Researcher: The binder covers a mostly helical surface, with a few loop residues, on a lysozyme inhibitor LprI family protein from an unclassified Aquirufa. The target sequence, possibly one domain of the protein, is: MKKTLTILFLCLCSSISYAQSQWDMTMESDREFKKADKELNVVYQKILTKYAKNTEFIKALRESERLWVKFRLAELNMRFPGTDKKYYGSVLPMCVNGLAERITKKRIAELKQWLKPQKDGEVCTGSIGDTTAD

The starting antibody Fv is: VH: EVQLVQSGAEVKKPGESLKISCKGSGYDLIMAFDSWVRQMPGKGLEWMGFIYVFSSVTNYAPSFQGQVTISADKSISTAYLQWSSLKASDTAMYYCARIVIYDDGPAFLSWGQGTLVTVSS VL: DIQMTQSPSSLSASVGDRVTITCRASQSISSYLAWYQQKPGKAPKLLIYAASSLQSGVPSRFSGSGSGTDFTLTISSLQPEDFATYYCQQGYSAPLTFGQGTKVEIK

In silico complex, binder last:
């Protein structure tokens, strides 16, 4: 069983009877989020390099990513408001990391559009594929 | 890069309270696991517990459960270690450390500079 | 709790010597072991993670080996700056535990 699936299952079901330590599941969730976050940074850097001559796009991209990082935190605060650790218990770190990972993977997919080949006939692409100097 | 800056050295008397701090910088510190590690004079390293800064969820080593309080203020990316009534045996160096999760388990990559706590009559 | 036992407690060696420090876990910890160096008055510094992986910026004269219960830190050619205390630490289960330390003194 993949460790990622085990963590998601734990967040959805508190009756797991396996001998897997909660320590392992907490550490795995943190590792999976940080792996996704690292991939996001890799994709972001590839776009910065590919579009370096399009300075107006690069400026907009940097601002978009700055705001998006703040948005990710706000989404976590919206889902998991408050600081009462009695109510949320020891599973809360796994749940927060799971949501952060999911949100980050959605952003990765969105940004990867700037790295895909353009197909003939696509409309509403905007800056996607526009690597020319401005 | 994560940097951890601890509050300054403390000289205290038995029975006094104390709260020392560890302020982090760098990426997303509130989704981090910060640990406290004690080192008594001339002795080795002892893991005291950790806090998940975002939620303030704590896990204490058994020998420190009920002896100290670990807390955090996520709005300023700061973790705390706190005693309600110090004992002379609390005299030690206290480090905060950031857990980094490798495929083969956690390790402490980033360490604060340490806070020396001296408790004497 | 997983007990970590280091051997030796201290040693004296000359510059250029090969130094070996061992660490034994009270139960299998797979490869969930880290090694730290601590100089007097300084915070510990991570040397080895995952039993054998060298942390970035650590000199290649340091190496780690082992799995299960028995682990070794080796310094292939001791340098004057390697005077320090060395700790192993298991990351397999909470509570996280350290070995008692090995003090390395240079003659």
């Amino acid at each position: 069983m993949k460790k990622t699936l085990t963590i998601l299952f734990l967040c959805l079901c508190s009756s797991i009877s396996y001998a897997q330590s909660q320590w392992d599941m907490t550490m795995e969730s943190d590792r999976e989020f940080k792996k996704a976050d690292k991939e996001l940074n890799v994709v972001y850097q590839k776009i910065l390099t590919k579009y370096a001559k399009n300075t107006e796009f690069i400026k907009a991209l940097r601002e978009s990513e700055r705001l998006w990082v703040k948005f990710r935190l706000a989404e976590l605060n919206m889902r998991f408001p408050g600081t009462d650790k009695k109510y949320y218990g020891s599973v809360l770190p796994m749940c927060v990391n799971g949501l952060a990972e999911r949100i980050t993977k959605k952003r990765i997919a969105e940004l990867k559009q700037w790295l895909k080949p353009q197909k003939d006939g696509e409309v509403c692409t905007g800056s996607i594929g526009d690597t020319t100097a401005d | 890069e994560v940097q951890l800056v601890q509050s300054g050295a403390e000289v205290k008397k038995p029975g006094e309270s104390l709260k020392i701090s560890c302020k982090g910088s760098g990426y997303d510190l509130i989704m981090a696991f910060d640990s406290w590690v004690r080192q008594m004079p001339g002795k080795g390293l002892e893991w005291m517990g950790f806090i998940y800064v975002f939620s303030s969820v704590t896990n204490y080593a058994p020998s420190f459960q009920g002896q100290v309080t670990i807390s955090a203020d996520k709005s300023i990316s700061t973790a705390y270690l706190q005693w309600s009534s110090l004992k002379a045996s609390d005299t030690a160096m206290y480090y905060c450390a950031r857990i980094v999760i490798y495929d083969d388990g956690p390790a402490f990559l980033s360490w604060g500079q340490g806070t020396l706590v001296t408790v004497s009559s | 709790d997983i007990q970590m036992t280091q051997s030796p407690s201290s040693l004296s060696a000359s510059v250029g010597d090969r130094v070996t420090i061992t660490c034994r876990a009270s139960q299998s910890i797979s490869s969930y072991l880290a090694w730290y160096q601590q100089k007097p008055g300084k915070a510990p510094k991570l040397l080895i993670y995952a039993a054998s992986s060298l942390q970035s910026g650590v000199p290649s004269r340091f190496s780690g080996s082992g799995s299960g219960t028995d682990f070794t830190l080796t310094i292939s050619s001791l340098q004057p700056e390697d005077f320090a205390t060395y700790y192993c630490q298991q990351g397999y289960s909470a509570p996280l535990t350290f070995g008692q330390g090995t003090k390395v003194e240079i003659k």

Modeller: Structures and outcomes here are all computed, so every binding verdict reflects a predicted interface and none is a measurement. Numbering runs sequentially along each chain. Binder residues carry VH or VL, and unprefixed ones belong to the target. Each mutant is compared with the baseline, the best design so far.

Researcher: The first mutant combines VH F54Q, VH I101G, VL S93N and VL L96R. VH F54 lies against target L73, L76, N77 and V96, and VH I101 against M27, D30 and R31. VL L96 rests on W23, which VL S93 only grazes. How does it fare?

Modeller: It ranks worse, with no reliable placement on the target. Losing three hydrophobic side chains at once is a plausible cause, though none can be singled out.

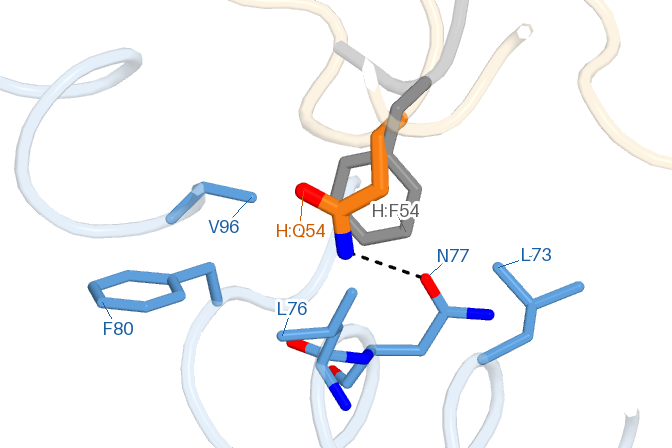
VH F54Q beside target L73, L76, N77, F80 and V96, with the old side chain gray, the new one orange and target residues blue. Only one of the repeated predictions is pictured each time, with dashes for its possible hydrogen bonds; some don't hold up in repeat predictions, and the text doesn't count them.

Researcher: What about VH Y27W, Y52V, I99W and Y102W? In CDR-H2, VH Y52 covers P93 and V96 and hydrogen-bonds to N97. VH Y27 hydrogen-bonds to D37, VH I99 brushes K34, and the VH Y102 backbone bonds to R31.

Modeller: The predicted effect is negative, and the binding mode is uncertain. Valine has neither tyrosine's reach nor its hydroxyl, and three new tryptophans may crowd the interface.

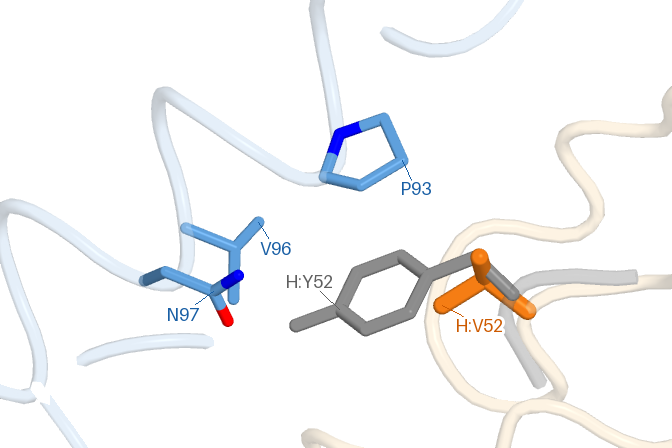
VH Y52V with target P93, V96 and N97.

Researcher: Next, VH F54Q is paired with VH I30T, whose isoleucine touches L73 from CDR-H1.

Modeller: This pair is predicted to weaken binding, and no dependable pose emerges. Both substitutions put polar groups opposite a leucine-rich patch, which probably prefers hydrocarbon.

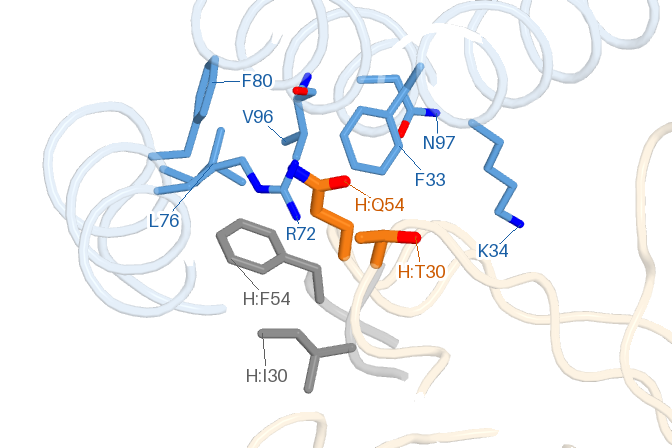
VH F54Q and I30T, laid onto the baseline's pose, near target F33, L76, V96 and N97.

Researcher: And VH M31I with V57N? The methionine meets target F33 and L76, while the valine sits on L92 and P93.

Modeller: The mutant ranks worse and cannot be positioned with confidence. Branched isoleucine may not fit where flexible methionine does, and asparagine is a poor partner for leucine and proline.

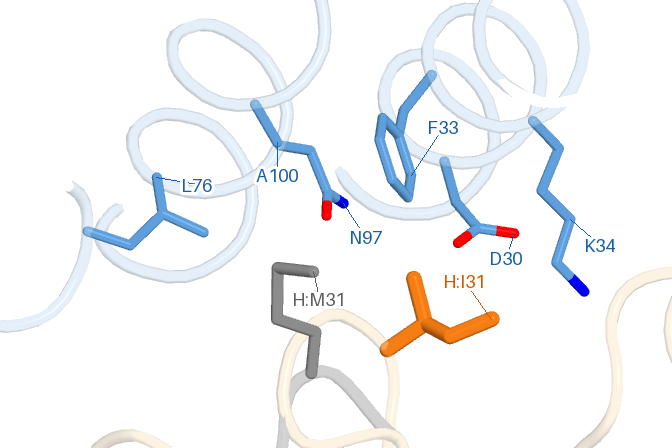
VH M31I near target D30, F33, K34 and L76.

Researcher: Consider VH S55V with VL G91L. The serine lies against L92, and the glycine, in CDR-L3, makes a backbone hydrogen bond to W23.

Modeller: Together they are predicted to strengthen binding greatly, and this becomes the baseline. VH V55 reaches F80 as well as L92, and VL L91 keeps the backbone bond. The pose shifts: VH I30 trades L73 for target F33 and L76, VH M31 gains D30, and VH F33 leaves M27 and D30. Extra hydrophobic burial may help, but either substitution could be responsible.

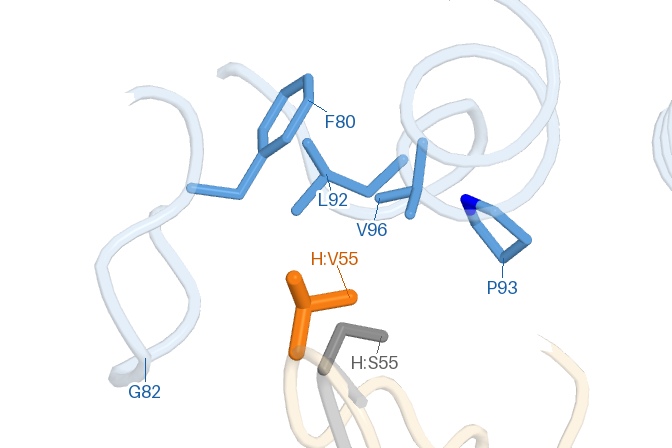
VH S55V with target F80, L92, P93 and V96.

Researcher: In that baseline, VH F50 and VH I99 both press against W23. What do VH F50R and I99Y do?

Modeller: They are predicted to destabilize the complex severely. The tyrosine still meets W23, but the arginine hardly reaches it, and VH M31 loses target F33 and K34. A charge probably suits this spot less than a nonpolar group, though the larger tyrosine may share the blame.

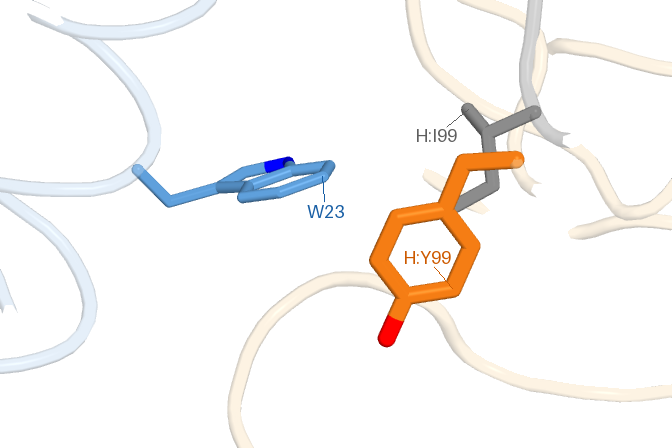
VH I99Y next to target W23.

Researcher: Take VH L29I and F33A with VL L91Y and Y92F. VH L29 skims L73, and VH F33 covers T26 and P93. VL L91 has its backbone bond to W23, and VL Y92 lightly touches W23 and D24.

Modeller: That combination ranks worse. Both new VL residues bond to W23 through the backbone, but neither new VH residue keeps a steady contact. In the shifted pose, VH Y52 gains T26 but loses V96, and VH I101 lets go of D30 and K34. The gap left by the VH F33 ring is a likely contributor.

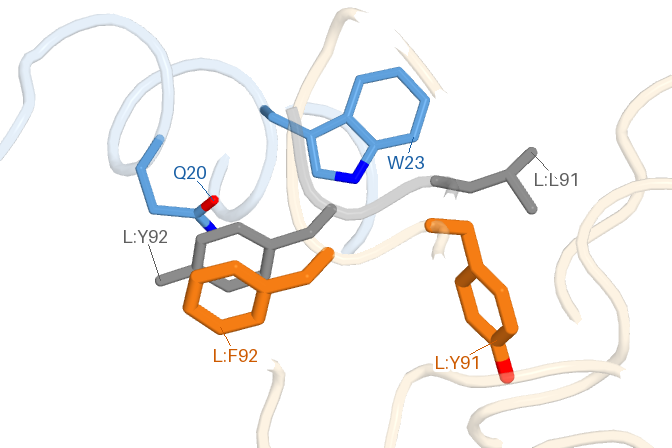
VL Y92F and L91Y with target Q20 and W23.

Researcher: How about VH Y52N and V55I? The tyrosine rests on P93 and V96, the valine on F80 and L92.

Modeller: The predicted effect is strongly negative, leaving no trustworthy pose. Isoleucine is a modest change, so I suspect the missing aromatic ring, which the unfavorable VH Y52V mutant also lacks.

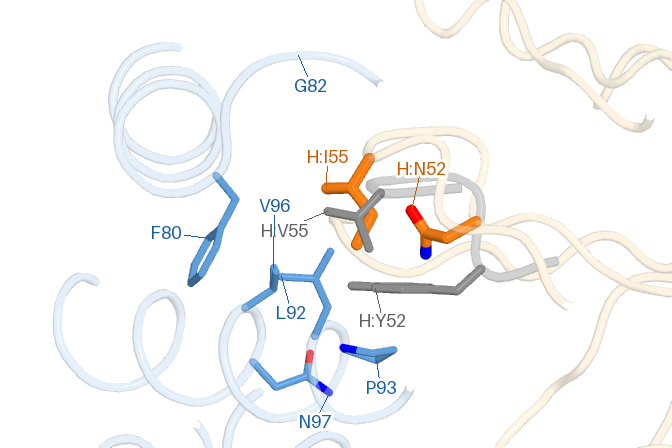
VH V55I and Y52N near target F80, L92, P93, V96 and N97.

Researcher: Then there is VH F50L with I101V. The phenylalanine contacts W23. The isoleucine, in CDR-H3, contacts M27 and D30, with a backbone bond to K34.

Modeller: The ranking is essentially unchanged, so the baseline stays. Leucine still covers W23, and valine keeps the old contacts and adds R31. Small gains and losses occur elsewhere. Apparently a nonpolar side chain at VH 50 need not be aromatic.

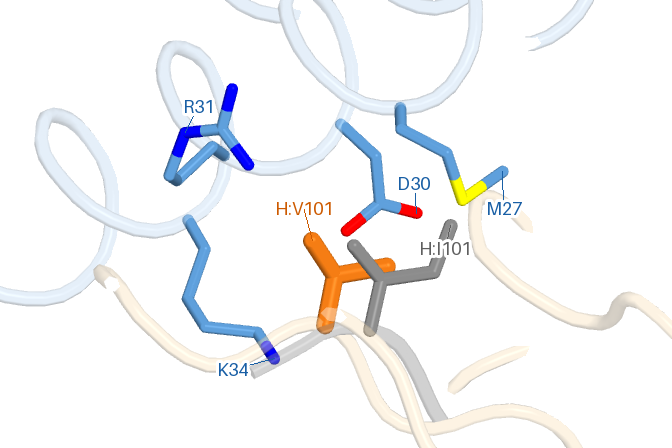
VH I101V with target M27, D30, R31 and K34.

Researcher: What happens with VH D103Y and VL S93Y? The aspartate now only grazes R31, as the serine does W23.

Modeller: Binding is predicted to weaken. VH Y103 lies on R31 and bonds to it through the backbone, VL Y93 reaches A19 and Q20, and VH M31 loses K34. The contacts do not readily explain the drop, although a negative charge near R31 is gone.

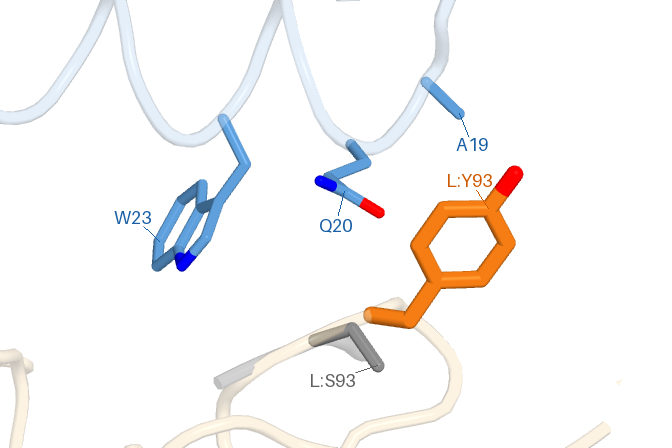
VL S93Y near target A19, Q20 and W23.

Researcher: Another mutant carries VH A32S, I99L and I101Q with VL A94S. Neither alanine has a steady contact. VH I99 touches W23, and VH I101 still meets M27, D30 and K34.

Modeller: This one ranks better and is the new baseline. VH Q101 lies against D30 and R31 and hydrogen-bonds to both, while VH L99 settles on M27. VH S32 brushes K34, and VL S94 brushes W23. The pose shifts, returning VH I30 to L73 and giving VH M31 contact with L76 and a backbone bond to K34. An amide both donates and accepts hydrogen bonds, so it plausibly suits the oppositely charged pair, but its contribution is not isolated.

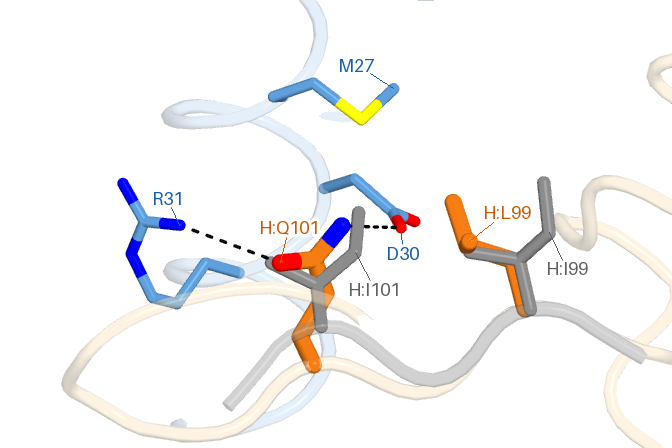
VH I101Q and I99L with target M27, D30 and R31, the old binder laid onto the new pose.

Researcher: What of VH V100Q and VL P95L, where neither original residue steadily touches the target?

Modeller: They are predicted to stabilize the complex, and both are carried forward. The new residues make no steady contact either, but VL S94 now rests on W23 in place of VL L96. The effect may be indirect, through loop shape.

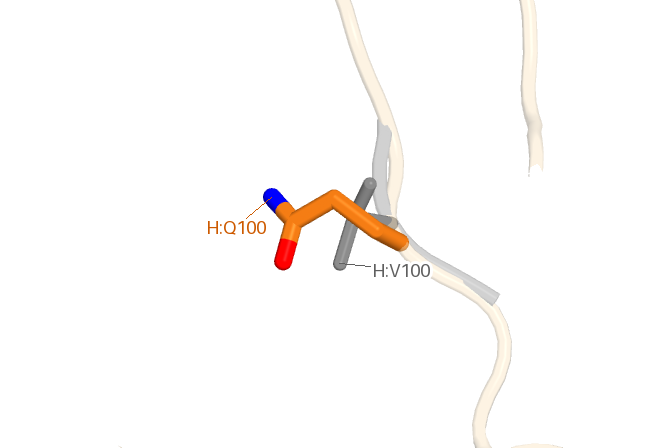
VH V100Q, with no target residue close enough to be drawn.

Researcher: And VH V55G with T58N? The valine now contacts L92 and V96, and the threonine has no regular partner.

Modeller: The predicted effect is neutral, and the baseline stands. Glycine only skims K85 and L92, asparagine finds no steady partner, and VH Y52 stops packing against N97. So the valine seems dispensable here, which cautions against crediting it for the earlier large gain.

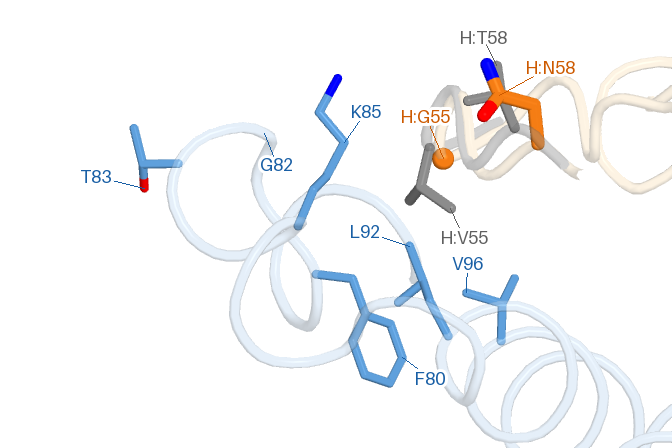
VH V55G and T58N near target F80, K85, L92 and V96.

Researcher: Consider VH L29E, Y52G, Q101P and G105L. VH L29 lies on K34 and D37, VH Y52 on P93, V96 and N97, and VH Q101 bonds to D30 and R31. VH G105 has no lasting contact.

Modeller: It ranks far worse, with no credible docking arrangement. Glycine removes the tyrosine ring, proline cannot reproduce glutamine's hydrogen bonds, and glutamate may be repelled by D37. Any of these could contribute.

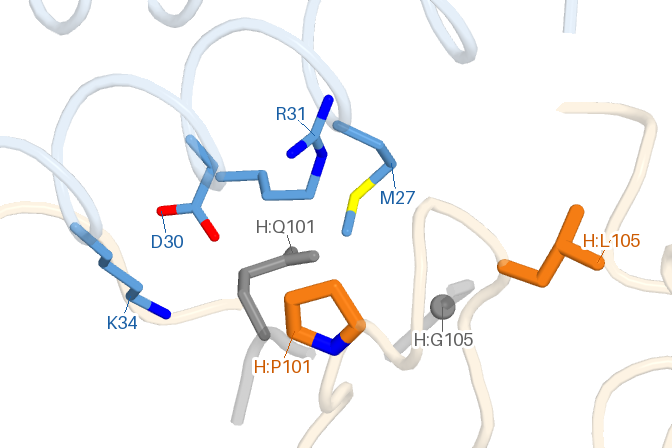
VH Q101P and G105L near target M27, D30, R31 and K34.

Researcher: Which design is best overall?

Modeller: The one with VH A32S, S55V, I99L, V100Q and I101Q plus VL G91L, A94S and P95L. It ranks far better than the start, and its interface is predicted with confidence. Its sequence is: VH: EVQLVQSGAEVKKPGESLKISCKGSGYDLIMSFDSWVRQMPGKGLEWMGFIYVFVSVTNYAPSFQGQVTISADKSISTAYLQWSSLKASDTAMYYCARLQQYDDGPAFLSWGQGTLVTVSS VL: DIQMTQSPSSLSASVGDRVTITCRASQSISSYLAWYQQKPGKAPKLLIYAASSLQSGVPSRFSGSGSGTDFTLTISSLQPEDFATYYCQQLYSSLLTFGQGTKVEIK

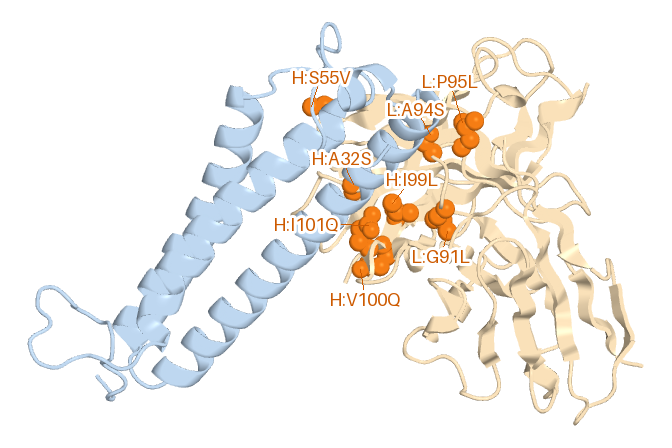
The final complex, with the target pale blue, the binder pale orange and side chains that differ from the start as orange spheres.

Researcher: What does this target want from a binder?

Modeller: The predictions favor nonpolar cover for the patch around L73, L76, L92, P93 and V96, supplied by VH I30, M31, F54 and V57. They favor aromatic rings at VH 33 and especially VH 52, where tyrosine also hydrogen-bonds to N97. Target W23 suits phenylalanine or leucine at VH 50, with a backbone bond from CDR-L3. M27 suits leucine at VH 99, and D30 and R31 suit glutamine at VH 101.

The predictions disfavor mutants that shrink VH 33 or 52, put polar groups on the hydrophobic patch, place arginine against W23, add a bulky aromatic at VH 99, or put glycine or proline at VH 101. Since substitutions always come in groups, each preference remains an inference.